# Mutating a nanobody against FliW

Target, the bacterial flagellar assembly factor FliW: MSDEATTIEDKTIRFPGGIPGFPQLERFVLVEVAPDSPFHELRSLDDPDVAMLVTVPWLFFPDYAPEIPEEDRVELGIERPEDATVFTTVSFDPDDENALILNLLGPFVVNVAERVGRQLVLADSDYPARARVELAAT

Starting nanobody (numbered sequentially along the chain): QVQLQESGGGLVQPGGSLRLSCAASGSDVAYSGVGWYRQAPGKQREPVAISLIALDIYYAEPVKGRFTISRDNAQNKVYLQMNSLKPEDTAVYYCWLFDYVKNRPSWGQGTQVTVSS

Structure prediction before any mutation:
Amino acid sequence: MSDEATTIEDKTIRFPGGIPGFPQLERFVLVEVAPDSPFHELRSLDDPDVAMLVTVPWLFFPDYAPEIPEEDRVELGIERPEDATVFTTVSFDPDDENALILNLLGPFVVNVAERVGRQLVLADSDYPARARVELAAT
Amino acid sequence: QVQLQESGGGLVQPGGSLRLSCAASGSDVAYSGVGWYRQAPGKQREPVAISLIALDIYYAEPVKGRFTISRDNAQNKVYLQMNSLKPEDTAVYYCWLFDYVKNRPSWGQGTQVTVSS
């Protein structure tokens, strides 16, 4: 077994039961898109054709305050604030490449130390699944 | 209640430096995401530097290598060291804190930074 294969297993984040739209895909890695980029690719280890772009939502929506249900916190082993990390998917607006679309309704919550996560659906919130933000013109 | 008070802004020549300070009360900086945003007249508020506990520090591209965010948990403060200042850095700078325990963001009132010869 190579050191590279062992390193990949150490970086694997498990999503028990998969994620919405991909219930069979339970193993993912986060890969930087570029050095120091706020964007990462969440890439499936179970299906090499499945990857999605994710970002830290507070960069674009600093008032975002998703409530993580108690059951999900317990299942993820989130006991202290520093145990959790939140990501959302992001894409470019197909009609305007100067705009981003974030899924604020369906954040990913990851316990980084335990390498386990879940994509939530904040059904009781008013957060949009397609939150648009226009990038600065420079 | 959470209160954030910025200080250290002012008028500075291009190429100069300023250090912004943000004193927090009602939340522990040690258990919070913290950051600095800025807003120039007629522009949208934009991120400058964000420090989340579980992630690396993010800096906006125009300030990389010139600005440094830091925190002093013992004094419950957040800092922004701004070096090699340029006229385009002119803006109101806001301290931002997301209290992970209360699950709530808070904003300071802002401090003006003006870079002009």

All structures and binding effects here were predicted from computer models rather than measured.

## 1. L52Y, Y58E, N103K

The first candidate combined L52Y and Y58E in CDR2 with N103K in CDR3, and gave a large predicted loss against the starting nanobody. Originally, binder L52 lay against target W58, binder Y58 rested on target P38 and L59, and binder N103 hydrogen-bonded to the backbone of target A65 and P66.

The mutant could not be placed reliably, so its contacts were unknown. A charged glutamate beside nonpolar residues was a plausible liability, but the bulkier tyrosine or the loss of the asparagine amide could also have mattered. The starting nanobody remained the parent sequence.

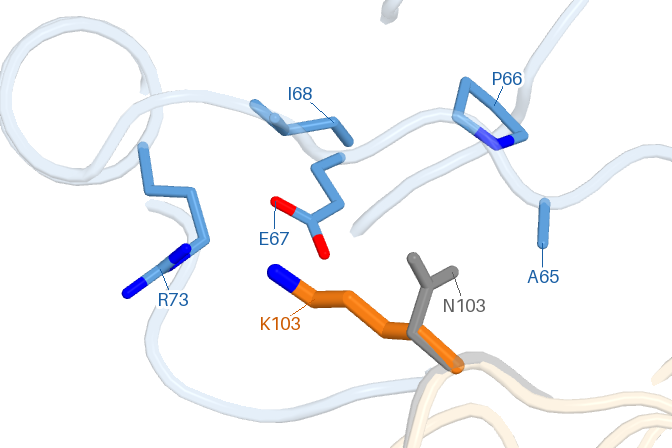
N103K laid onto the parent's pose near target A65, P66 and E67, with the old side chain in gray, the new one in orange and target residues in blue. In every panel, a dashed line is a polar contact in that particular model; the discussion ignores those that don't recur across predictions.

## 2. Y31T, A54N, R104K

Y31T in CDR1, A54N in CDR2 and R104K in CDR3 together produced a predicted gain. Binder A54 had only grazed target E82, A84 and T85, whereas the asparagine hydrogen-bonded to the backbone of E82. Binder position 31 brushed target E82 both before and after, and neither arginine nor lysine at 104 kept a consistent contact with FliW.

An amide can donate a hydrogen bond where a methyl group cannot, which made A54N the likeliest contributor, although it was not tested alone. All three mutations entered the parent sequence.

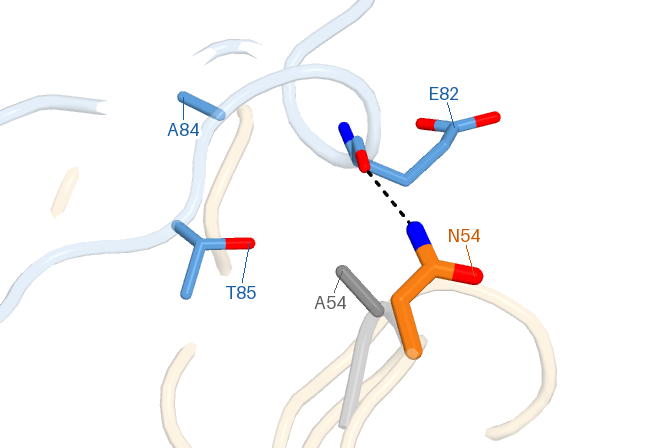
A54N beside target E82, A84 and T85.

## 3. Y58M, F98R, Y100F

With Y58M in CDR2 plus F98R and Y100F in CDR3, the result was a large predicted loss. Binder M58 still reached target P38, but exchanged target L59 for V56. Binder R98 kept the phenylalanine's contacts with target W58 and A65 and added a hydrogen bond to the backbone of target Y64. Binder F100 stayed on target P81 and also met target W58.

The added contacts were evidently not enough. Possible costs included losing the ring against target L59 and partly burying an arginine's charge beside a tryptophan and an alanine. The parent sequence was kept.

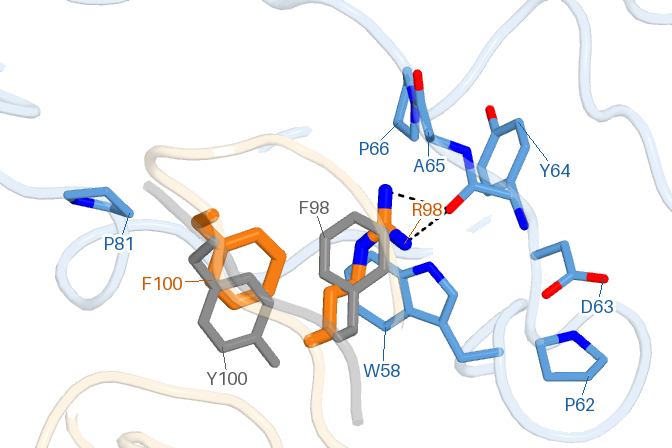
F98R and Y100F with target W58, Y64, A65 and P81.

## 4. I57L, Y58Q, F98A

This candidate carried I57L and Y58Q in CDR2 and F98A in CDR3. Its predicted loss was large, and it was dropped. In the parent sequence, I57 had no lasting contact with FliW, while Y58 covered target P38 and L59, and F98 sat against target W58 and A65.

No dependable model of the new complex emerged. Taking both aromatic rings away from largely nonpolar partners seemed a likelier cause than the conservative change at 57, though the effects could not be separated.

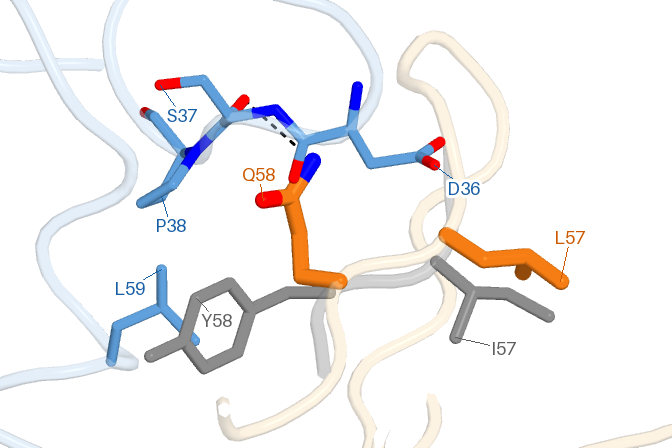
Y58Q and I57L near target D36, S37, P38 and L59.

## 5. D56N, W96S

Pairing D56N in CDR2 with W96S in CDR3 led to a large predicted loss. Binder D56 had been close to the similarly charged target E32, so a neutral amide might have eased some repulsion. Binder W96, however, had pressed against target W58 and P62 and hydrogen-bonded to the P62 backbone, and serine is far too small to fill that space.

The candidate's binding geometry was uncertain, and any benefit from D56N could have been masked by the missing tryptophan. Neither mutation was carried forward.

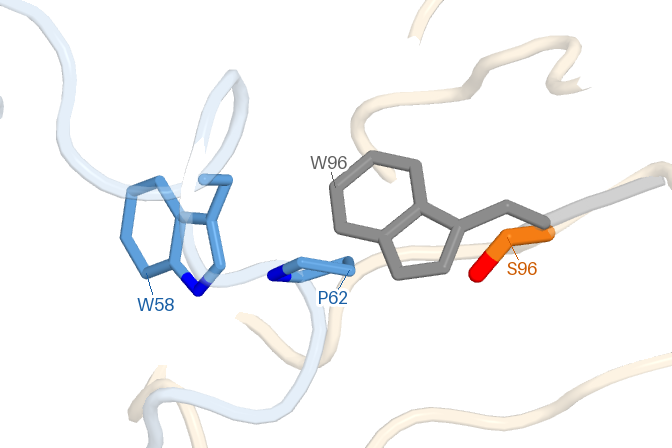
W96S overlaid on the parent's pose, next to target W58 and P62.

## 6. W96V

On its own, the CDR3 mutation W96V caused a large predicted loss. Valine is hydrophobic, but it has neither the broad indole ring that had met target W58 and P62 nor a side-chain NH to offer the P62 backbone. The mutant found no convincing position on FliW.

Together with the serine candidate, this suggested that the site depended on tryptophan's size, its hydrogen bond, or both. The parent sequence retained W96.

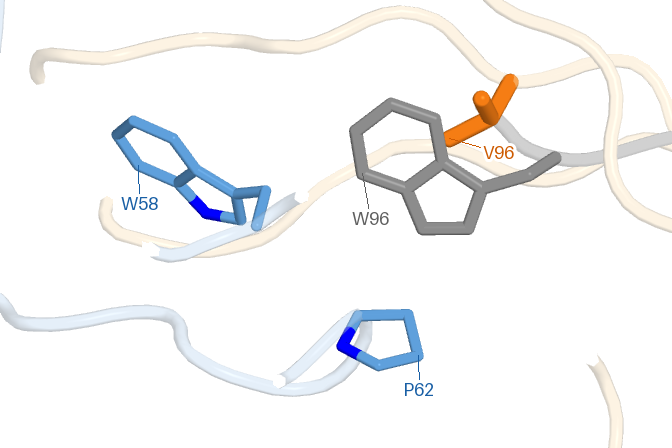
W96V with target W58 and P62.

## 7. N54I

N54I, a single mutation in CDR2, came out as a large predicted loss. The binder's asparagine had hydrogen-bonded to the backbone of target E82, which an isoleucine side chain cannot do. The new complex was too uncertain for its contacts to be read.

A branched, nonpolar group probably suited this acidic stretch of FliW poorly. That fitted the earlier observations, in which a small alanine was accommodated and an asparagine added a polar contact. N54 stayed in the parent sequence.

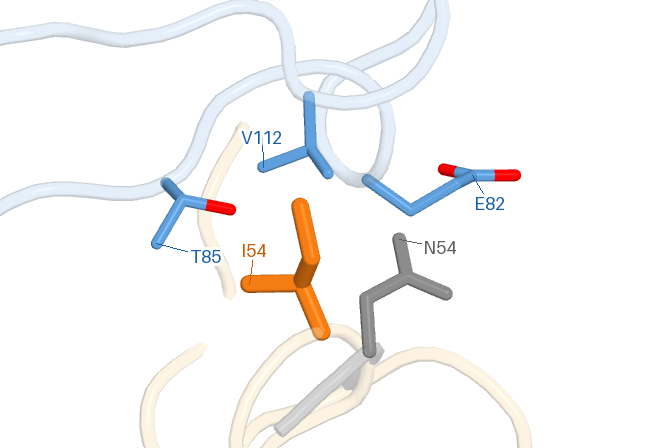
N54I superimposed on the parent's pose beside target E82, T85 and V112.

## 8. I53V

Shortening the neighboring CDR2 residue with I53V brought a predicted gain. Valine lay against target E82 just as isoleucine had, and the new contacts appeared elsewhere: binder framework residue K64 reached target D36, and binder Y100 picked up target E82.

The local contact did not explain the result. Perhaps the smaller side chain let the nanobody settle a little differently on FliW. This candidate became the parent sequence.

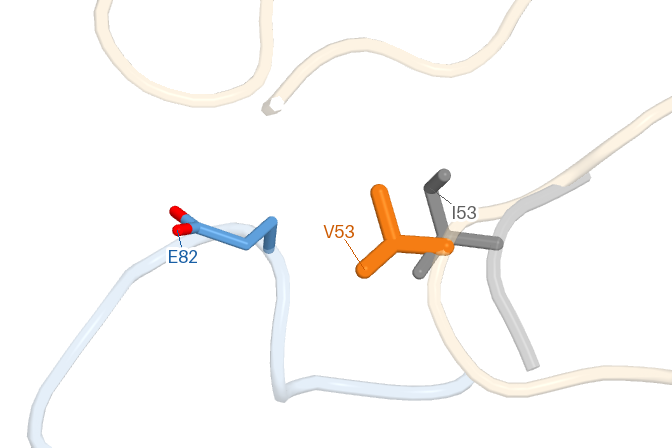
I53V next to target E82.

## 9. L52A

For L52A in CDR2, the predicted loss was large. Binder L52 had leaned on target W58, a favorable pairing of an aliphatic side chain with an aromatic ring. The alanine mutant yielded no trustworthy arrangement of the two proteins.

Because nothing else was changed, the loss could be assigned to this position, most likely because a methyl group was too short to cover the target's tryptophan. The mutation was discarded.

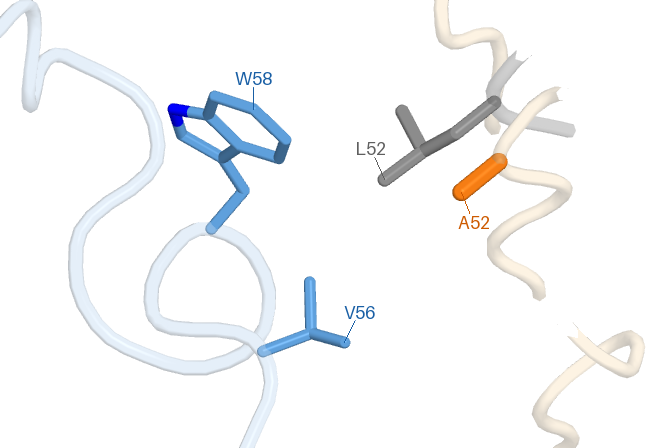
L52A beside target V56 and W58.

## 10. Y58I, Y100N, N103R

Y58I in CDR2, combined with Y100N and N103R in CDR3, gave a predicted loss. Binder I58 preserved the contacts with target P38 and L59 and added V56, while binder N100 still touched target P81 and E82. Binder R103 held the hydrogen bond to the target P66 backbone but gave up the asparagine's interactions with target A65 and E67. Binder K64 also came away from target D36.

Arginine may have been too long to follow the target backbone as asparagine had. This loss was milder than those of the earlier candidates mutated at binder 58, possibly because isoleucine still covered target L59, though the accompanying mutations differed. The parent sequence did not change.

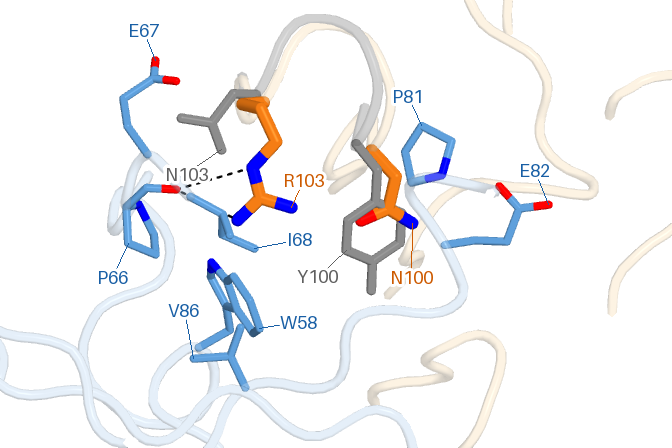
N103R and Y100N with target P66, E67, P81 and E82.

## 11. I50M, V53P

Two CDR2 mutations, I50M and V53P, yielded a predicted gain. Binder I50 had contacted only target L59, while the longer, more flexible methionine spanned target W58 and L59. Binder P53 maintained the contact with target E82, and the adjacent N54 gained a hydrogen bond to target D83 and a contact with target V112.

Methionine may have covered the hydrophobic patch more fully, and proline may have held the loop in a shape that presented N54 well. Neither could be credited alone, and both joined the parent sequence.

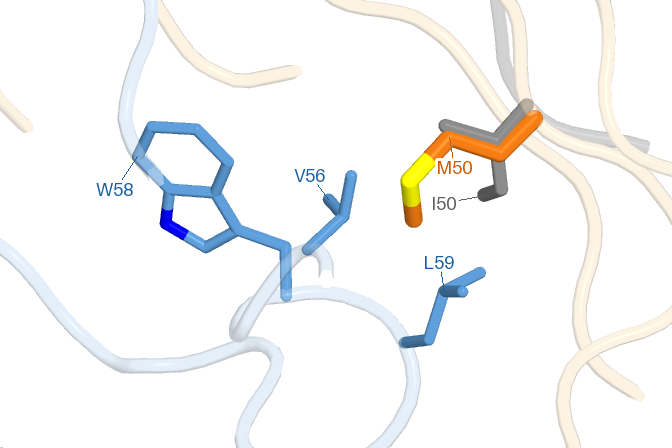
I50M near target V56, W58 and L59.

## 12. P105D

P105D in CDR3 resulted in a large predicted loss. The binder's proline had nestled against target D63, and without it the nanobody's placement was unresolved.

An aspartate there would put one negative charge beside another and also remove proline's restraint on the loop. Either effect could have accounted for the outcome, and the parent sequence kept P105.

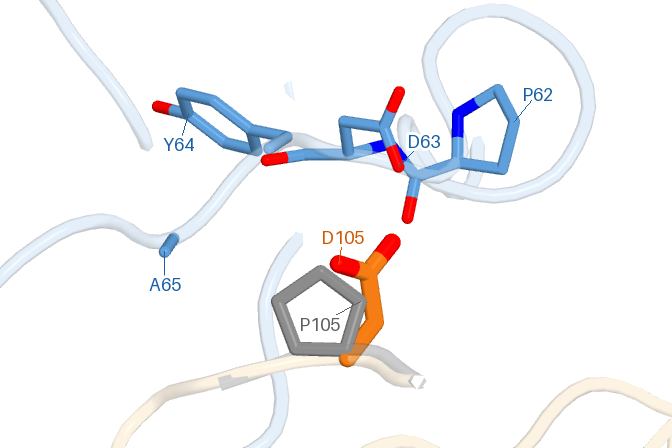
P105D laid onto the parent's pose alongside target P62, D63, Y64 and A65.

## 13. L52P, K104A

The candidate with L52P in CDR2 and K104A in CDR3 showed a large predicted loss and was set aside. Unlike leucine, which had reached target W58, binder P52 made no stable contact, and the neighboring P53 lost its hold on target E82. Binder position 104 did not engage FliW consistently with either side chain.

L52P was the stronger suspect, given the result for L52A alone. Consecutive prolines may also have distorted CDR2.

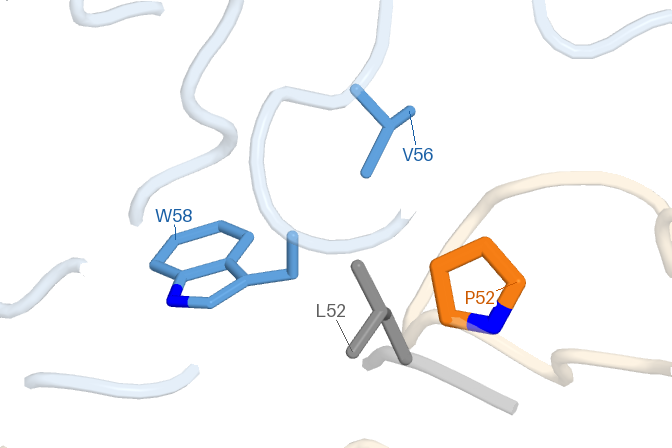
L52P with target V56 and W58.

## 14. Y58D, Y100F, P105S

Y58D in CDR2 came with Y100F and P105S in CDR3, for a large predicted loss. In the parent sequence, Y58 had contacted target P38 and L59, Y100 had lain along target P81 and E82, and P105 had met target D63.

The modelled complex was too doubtful to show what replaced those interactions. A short, charged aspartate seemed a poor match for proline and leucine, and serine could have loosened CDR3. None of these mutations was retained.

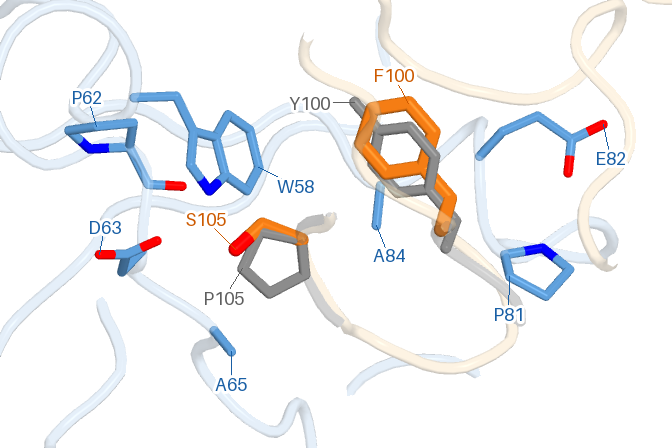
Y100F and P105S overlaid on the parent's pose near target W58, D63, P81 and E82.

## 15. Y58M, Y100W, V101L

Combining Y58M in CDR2 with Y100W and V101L in CDR3 produced a large predicted loss. Binder W100 left target E82 but spread across target I68, R73, I78, P81 and A84, and hydrogen-bonded to the P81 backbone. Binder L101 added target R80 to the valine's contact with P81. Binder M58 again traded target L59 for V56, which binder L52 now touched too.

Meanwhile, binder N54 lost its hydrogen bond to target D83, binder W96 its packing against target P62, and binder N103 its bond to the target P66 backbone. The bulkier CDR3 may have won its new contacts by displacing established ones, though Y58M could also have contributed. The parent sequence stood.

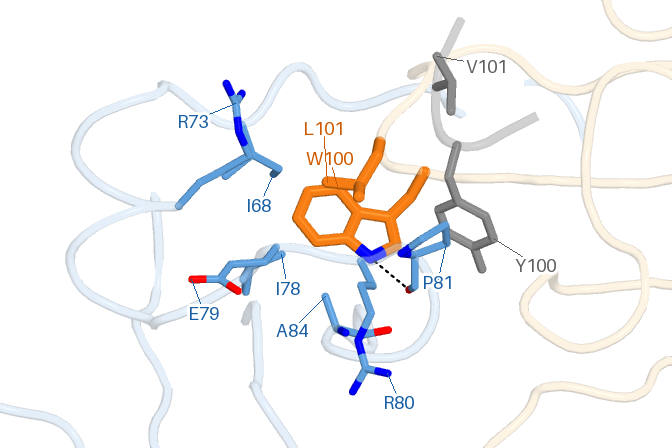
Y100W and V101L among target I68, R73, I78, R80, P81 and A84.

## The resulting design and what FliW favors

Candidate 11 was the best overall, with a large predicted gain over the start. Relative to that sequence, it carried Y31T, I50M, I53P, A54N and R104K.

Final nanobody: QVQLQESGGGLVQPGGSLRLSCAASGSDVATSGVGWYRQAPGKQREPVAMSLPNLDIYYAEPVKGRFTISRDNAQNKVYLQMNSLKPEDTAVYYCWLFDYVKNKPSWGQGTQVTVSS

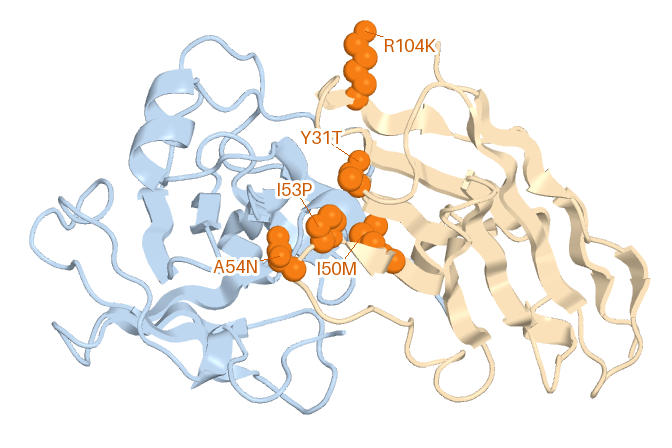
The whole final complex, with FliW in pale blue, the nanobody in pale orange and the side chains that differ from the start as orange spheres.

The predictions favored thorough hydrophobic coverage of target W58, L59 and P62. Binder W96 and L52 had the clearest support, from single mutations. Around them sat M50, the aromatic F98 and Y58, and framework residues Y37, P47 and W107. Every candidate that replaced binder Y58 or F98 showed a predicted loss, although each carried other mutations too.

At the edges, the models preferred short amides: binder N54 near target E82 and D83 and, less certainly, N103 along the backbone of target A65 and P66. They also favored a compact valine or proline at binder 53, and proline at binder 105 against target D63.

The changes to avoid, by these predictions, were shrinking binder 52 or 96, placing a branched nonpolar residue at 54, and putting an acid at 105. Charge at binder 58 or 98 and extra bulk at 100 and 101 also looked unfavorable, though only in combinations. New contacts did not bring a predicted gain when they came at the expense of the established interface.